Sequence changes in a minibinder against 5-methyltetrahydropteroyltriglutamate--homocysteine methyltransferase from Actinomycetota

Target sequence: MPFAETVDLVLTVAARTYSFEAANPRHEHEYHLWEDVTLPDGKVLMPGMITDASNIVEHPELIAERLERYARLVGRDHVVAGADCGFSSQATYRPEVEPRVMWAKFDALAEGARIASGRLWR

Starting binder sequence: SLLPDEDWAELRAALRAALGPDRPDAEVDDRYARLRDVFDRKAAEEPDAQVIYVYFIPLRGFAAQGDVDPDRFERFLRRH

Folding the sequences together gives this model.
Amino acid sequence: MPFAETVDLVLTVAARTYSFEAANPRHEHEYHLWEDVTLPDGKVLMPGMITDASNIVEHPELIAERLERYARLVGRDHVVAGADCGFSSQATYRPEVEPRVMWAKFDALAEGARIASGRLWR
Amino acid sequence: SLLPDEDWAELRAALRAALGPDRPDAEVDDRYARLRDVFDRKAAEEPDAQVIYVYFIPLRGFAAQGDVDPDRFERFLRRH
């Protein structure tokens, strides 16, 4: 389901941090929504930066660029890097990602977050 | 933002599952304490809260997979 169809409902949830899929082809373009949607004060976005739908390891620079796009739209204090749902402890676990690739994705995520943080907080 | 206590509770449960359900509580507690110490040291040394938060993502994957090697998670924390 497109994020634009659910964003109003998501923002009514009383949680401080909003985690959602953002790293797969169905959702990667949806960061543009935040050009028009205001994130309420005190809220933090946790968009997925690595997808559970492929065994292709994301490049750390791509991850950093994804983080920076969100940070420019909602503020650098209002974004933290997440992972798509298949990496969640609360998700139904049958990710399509092989374990060795999963750890490579975690390594890329840590590097990408550090790159983005260095640029955002210099 | 720091991770909630629920994520830490899930780590302990995942460690028991990965080590085996019949493992002594002392063994599970030792592994948990070791992992917590490594994380706390990284958090104390890391000036950027966003990077600290990323270190927890494999923790969630570890809990989810049940078969993720705790030693590999510790090595991941130490190299990042």

All structures and effects described here are computed predictions, and none has been confirmed by experiment.

1. Arg60Pro. Arg60, in binder helix 3, only grazes target Phe87, Ser88 and Ser89. Predicted affinity decreases sharply from that of the starting binder, which remains the parent sequence. The model cannot place the variant reliably. Proline lacks a backbone NH and probably distorts the helix beside Gly61, whose backbone hydrogen-bonds to that of target Phe87.

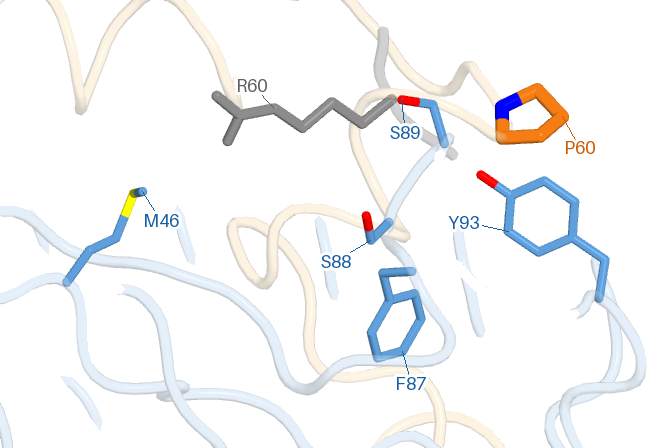
Arg60Pro, laid onto the parent's pose, near target Phe87, Ser88 and Ser89, with the old side chain gray, the new one orange and target residues blue. These views use one predicted model apiece and draw its polar contacts as dashes; the text goes by what most predictions agree on, which may be fewer bonds.

2. Tyr53Met. Tyr53, in helix 3, rests against target Met46 and Val80. The design scores below the parent sequence, which is kept. Its pose is uncertain, but flexible methionine may replace the flat, polar-tipped ring poorly, suggesting that hydrophobicity alone is insufficient here.

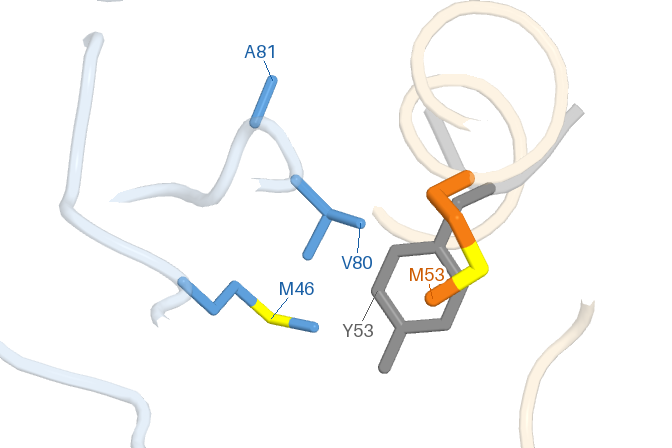
Tyr53Met beside target Met46, Val80 and Ala81.

3. Gln50Ala. Gln50, in helix 3, hydrogen-bonds to the backbone of target Arg76 and Val79. Computed binding goes down, and the change is dropped. No dependable pose emerges. Alanine is probably too short to reach this stretch of the target, and its methyl group cannot hydrogen-bond.

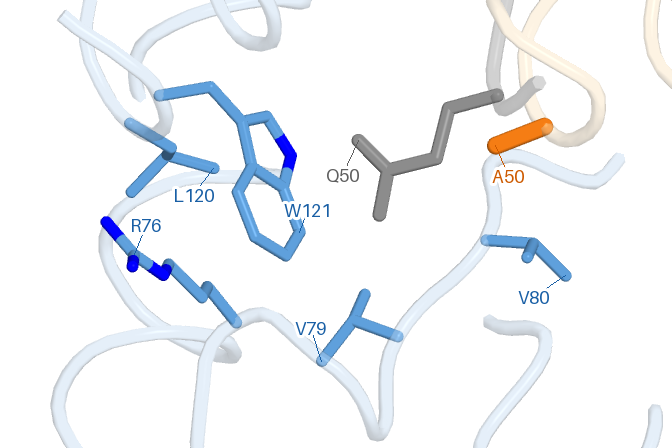
Gln50Ala near target Arg76, Val79 and Val80.

4. Glu46Asp. Glu46, in a binder loop, forms a salt bridge with target Arg114. Predicted binding is reduced, so glutamate stays. Asp46 merely brushes target Ser117, apparently one methylene too short for the bridge. The binder also loses Val51 packing on Arg114 and the hydrogen bonds from Glu10 to target Gln90 and Asp48 to Ser117.

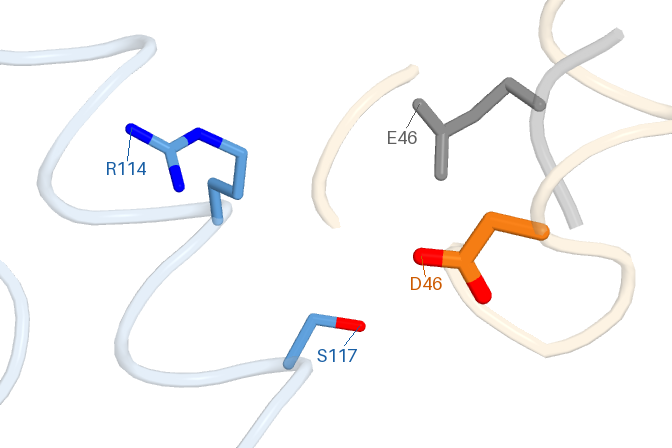
Glu46Asp with target Arg114 and Ser117.

5. Ala64Ile + His80Phe. Ala64, in helix 3, sits against target Ser89. The terminal His80 lies on target Asp107 and Ala110, hydrogen-bonding to Asp107 and, through its backbone, to Arg114. The design is much less likely to bind, by the model, and is discarded. Its placement is unresolved. Isoleucine may crowd Ser89, and phenylalanine's ring cannot hydrogen-bond to Asp107, but their effects cannot be separated here.

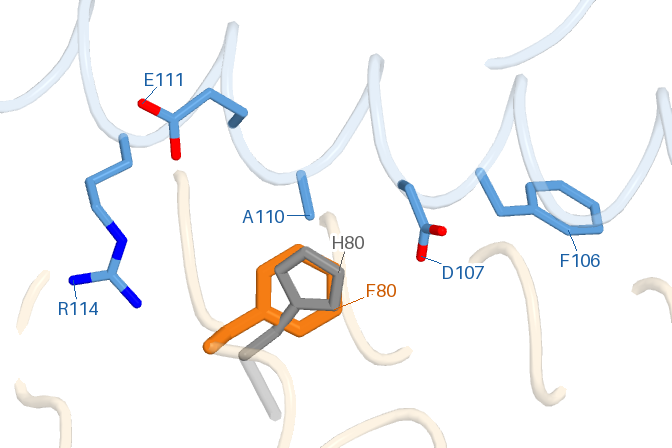
His80Phe near target Asp107, Ala110 and Arg114.

6. Asp48Asn. Asp48, in the loop before helix 3, hydrogen-bonds to target Ser117. Predicted affinity increases, and this design becomes the parent sequence. Asn48 retains the bond and also packs against Ser117. A neutral amide probably tolerates this closer, less hydrated contact better than a carboxylate does.

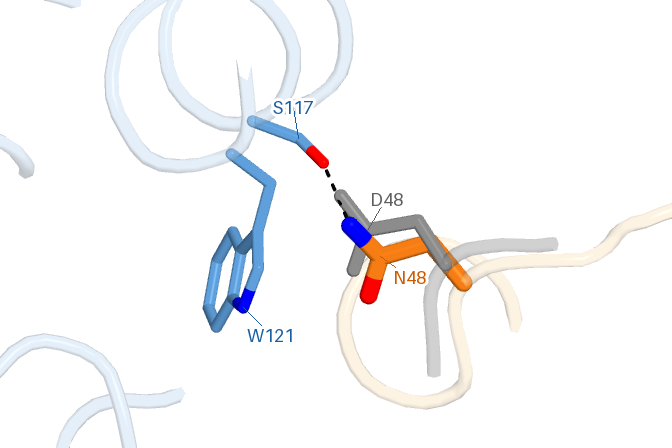
Asp48Asn beside target Ser117 and Trp121.

7. His80Tyr. The binder's terminal histidine contacts target Asp107, Ala110 and Arg114. Computed binding goes down steeply, and histidine is retained. The model finds no convincing pose. As with phenylalanine, the larger ring may fit poorly where a compact imidazole both packs and bonds to Asp107.

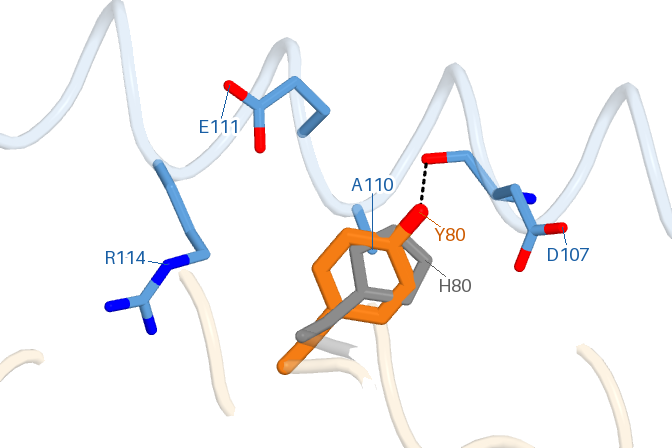
His80Tyr with target Asp107, Ala110 and Arg114.

8. Pro58Ala. Pro58, within helix 3, lies against target Trp103 and Phe106. The design scores far above the parent sequence and replaces it. Ala58 packs only on Phe106, but restores a backbone NH, which likely regularizes the helix. Elsewhere, binder Gln50 gains packing on target Ser117, binder Lys42 no longer sits near the like-charged target Arg114, and binder Phe76 loses its packing on target Ala110.

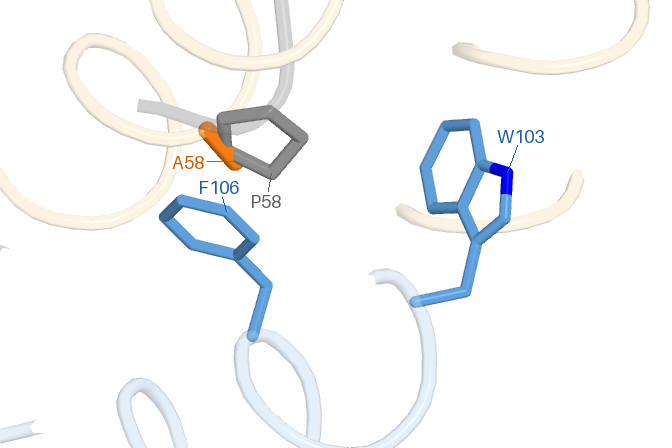
Pro58Ala against target Trp103 and Phe106.

9. Ile57Gly. In the current parent, Ile57 of helix 3 lightly touches target Met46, Ala81, Gly82, Ala83 and Phe106. Predicted binding is greatly reduced, and isoleucine stays. Gly57 keeps only a faint contact with Phe106, although binder Gln50 gains a hydrogen bond to the Ala81 backbone. Glycine probably leaves a hydrophobic hollow unfilled and loosens the helix.

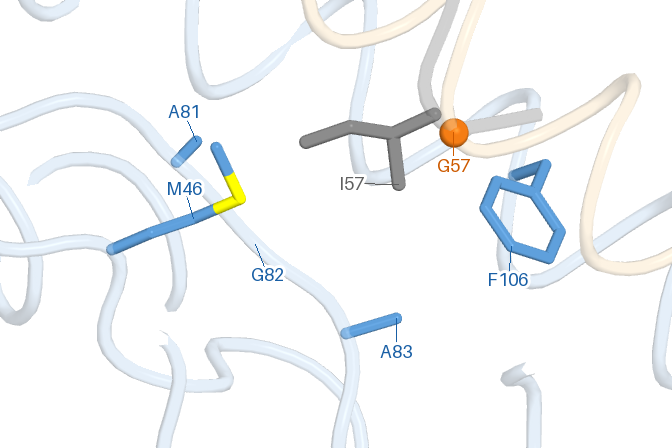
Ile57Gly among target Met46, Ala81, Gly82, Ala83 and Phe106.

10. Phe62Trp + Phe76Tyr. Phe62, in helix 3, packs against target Trp103 and Phe106, and Phe76, in helix 4, against Phe106 and Asp107. Predicted affinity decreases markedly, so neither change is kept. The pose is too uncertain to assign contacts. Both side chains grow and may overcrowd the area around Phe106, though either could be responsible.

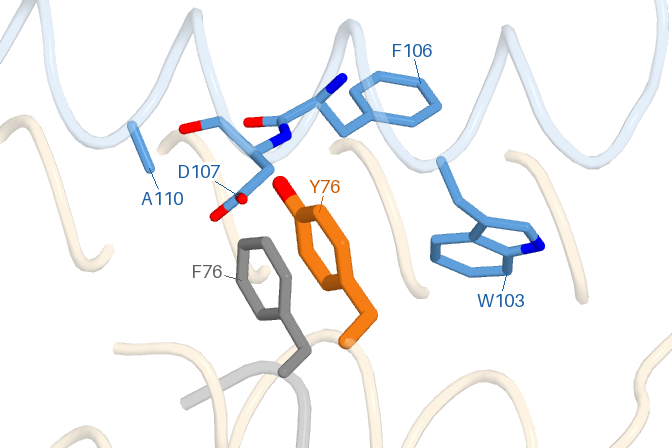
Phe76Tyr near target Trp103, Phe106, Asp107 and Ala110.

11. Arg72Trp. Arg72, in helix 4, lies against target Trp103. This design scores far below the parent sequence and is set aside. Trp72 still packs on Trp103, so the contacts do not explain the drop. One possibility is a lost cation–π attraction between arginine and the target's indole ring.

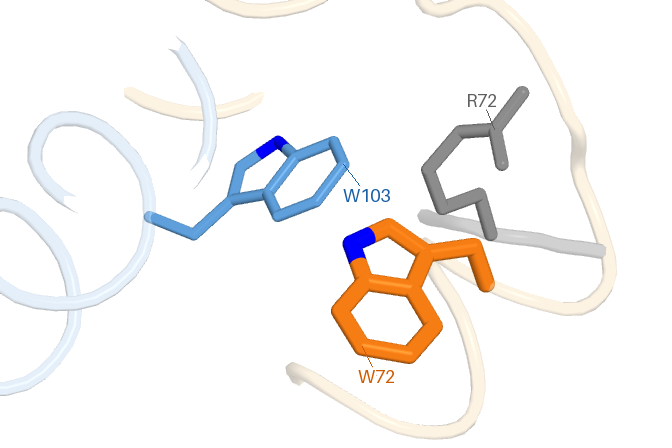
Arg72Trp beside target Trp103.

12. Leu2Tyr. Leu2, in the binder's N-terminal loop, has only a glancing contact with target Arg16. Predicted binding is essentially unchanged, and the parent stands. Tyr2 makes no persistent target contact, consistent with a peripheral position.

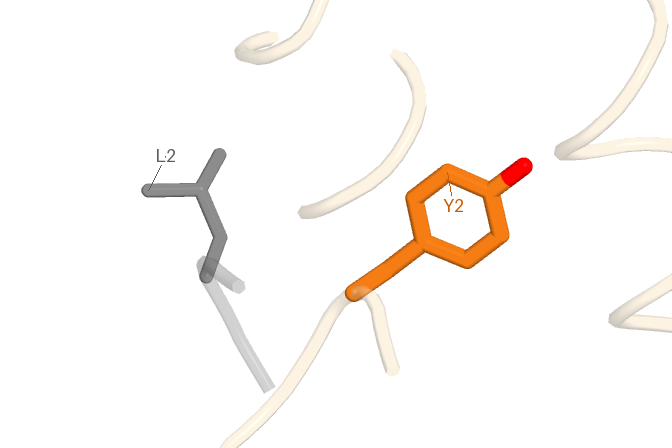
Leu2Tyr, with the old binder laid onto the new pose and no target residue close enough to draw.

13. Glu6Asn. Glu6, in helix 1, has no lasting contact with the target. The design scores about level with the parent sequence and is not adopted. Asn6 likewise stays clear, so this charge appears unimportant. Binder Asp67, in a loop, gains a hydrogen bond to target Trp103 without evident benefit.

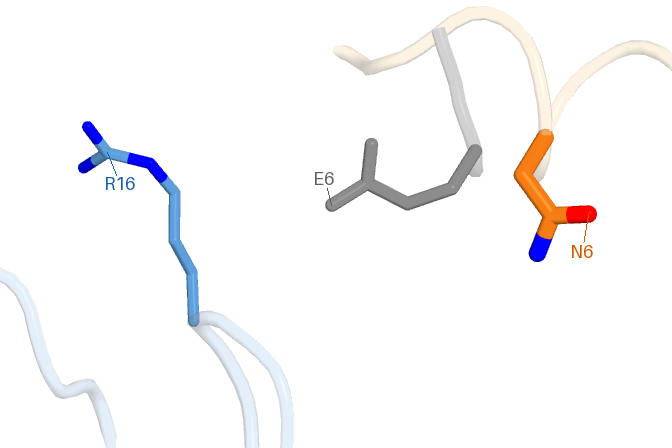
Glu6Asn shown with target Arg16.

14. Tyr53Asn + Phe62Gly. In helix 3, Tyr53 covers target Met46 and Val80, while Phe62 meets Trp103 and Phe106. Computed binding goes up, and both changes enter the parent sequence. Asn53 hydrogen-bonds to the target's Ala81 backbone, an option methionine's side chain lacked, and Gly62 just skims Met102, Trp103 and Phe106. Binder Gln50 also bonds to the Ala81 backbone while losing its Ser117 packing, and binder Asp67 bonds to Trp103. Smaller side chains may let the helix settle against the target backbone, but neither change can be credited alone.

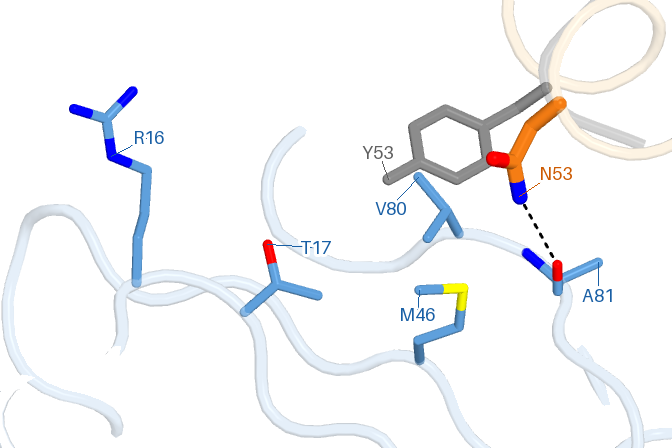
Tyr53Asn near target Met46, Val80 and Ala81.

15. Gln50Arg + Asn53His. Gln50 hydrogen-bonds to the backbone of target Val79 and Ala81 and packs on Val80, while Asn53 bonds to the Ala81 backbone. Predicted affinity holds roughly steady, and the parent is retained. Arg50 packs on target Val80 and Trp121, His53 packs on Met46 and Val80, and binder Ile57 loses its packing on Phe106. The added packing seems to offset the lost bonds, a trade that alanine at position 50 could not offer.

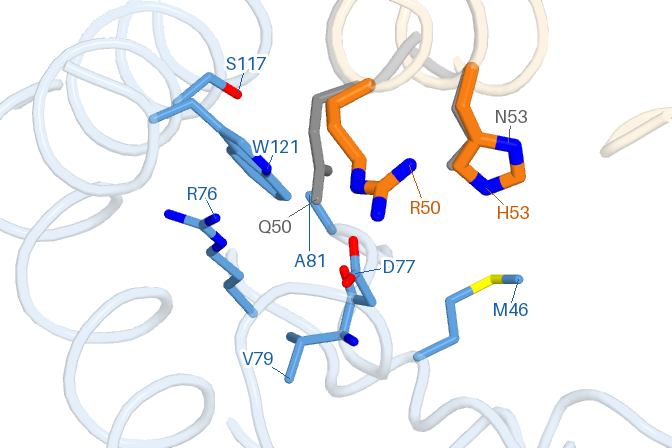
Gln50Arg + Asn53His with target Met46, Val79, Ala81 and Trp121.

16. Phe73Tyr. Phe73, in helix 4, is in marginal contact with target Trp103. The design is about as likely to bind as the parent, by the model, and is not carried forward. Tyr73 packs more fully on Trp103, but this contact apparently adds little.

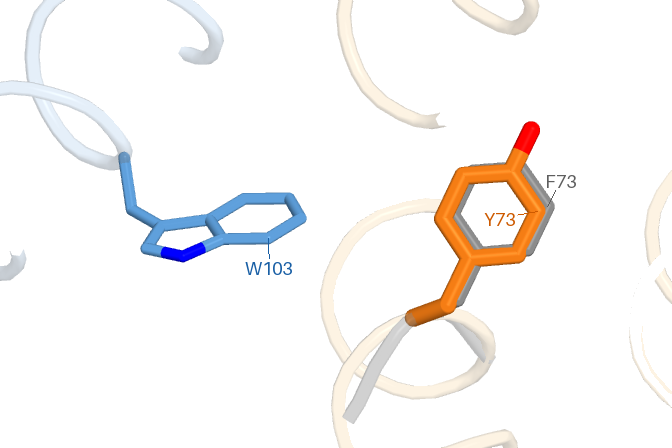
Phe73Tyr beside target Trp103.

Design 14 is the best overall. It carries Asp48Asn + Tyr53Asn + Pro58Ala + Phe62Gly, scores far above the starting binder and has a confidently predicted interface.

Final binder sequence: SLLPDEDWAELRAALRAALGPDRPDAEVDDRYARLRDVFDRKAAEEPNAQVINVYFIALRGGAAQGDVDPDRFERFLRRH

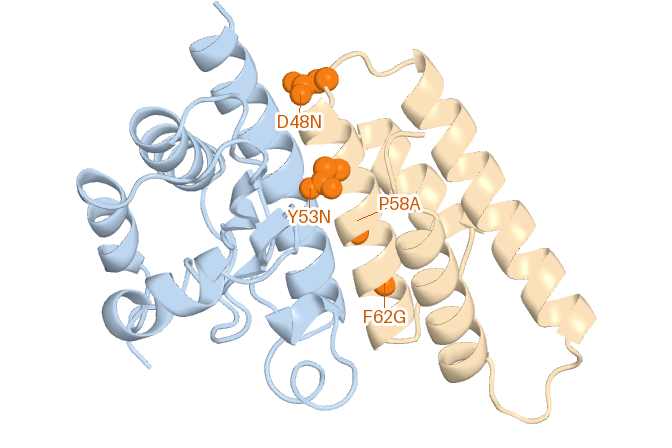
The final complex, with the target pale blue, the binder pale orange and side chains that differ from the start as orange spheres.

The predictions favor an uninterrupted binder helix 3, with Val54, Ile57 and a small Ala58 presenting nonpolar side chains to the target surface formed by Gly82, Phe106, Leu109 and Ala110. Binder Arg72 and Phe76 cover target Trp103, supported by Asp67, while Gln65 rests on target Met102. Along target Val79 to Ala81, the amides of binder Gln50 and Asn53 bond to the backbone, the latter tested alongside Gly62. Arginine and histidine together serve about equally well through packing.

At the polar edge, the model prefers the reach of glutamate at binder position 46 for target Arg114, a neutral amide at 48 for Ser117, and histidine at 80 for Asp107, which also pairs with binder Arg79. It disfavors proline at 58 or 60, short side chains at 46, 50 or 57, methionine at 53, tryptophan at 72, larger rings at 80, and enlarging 62 and 76 together. The changes tried at positions 2, 6 and 73 make little predicted difference.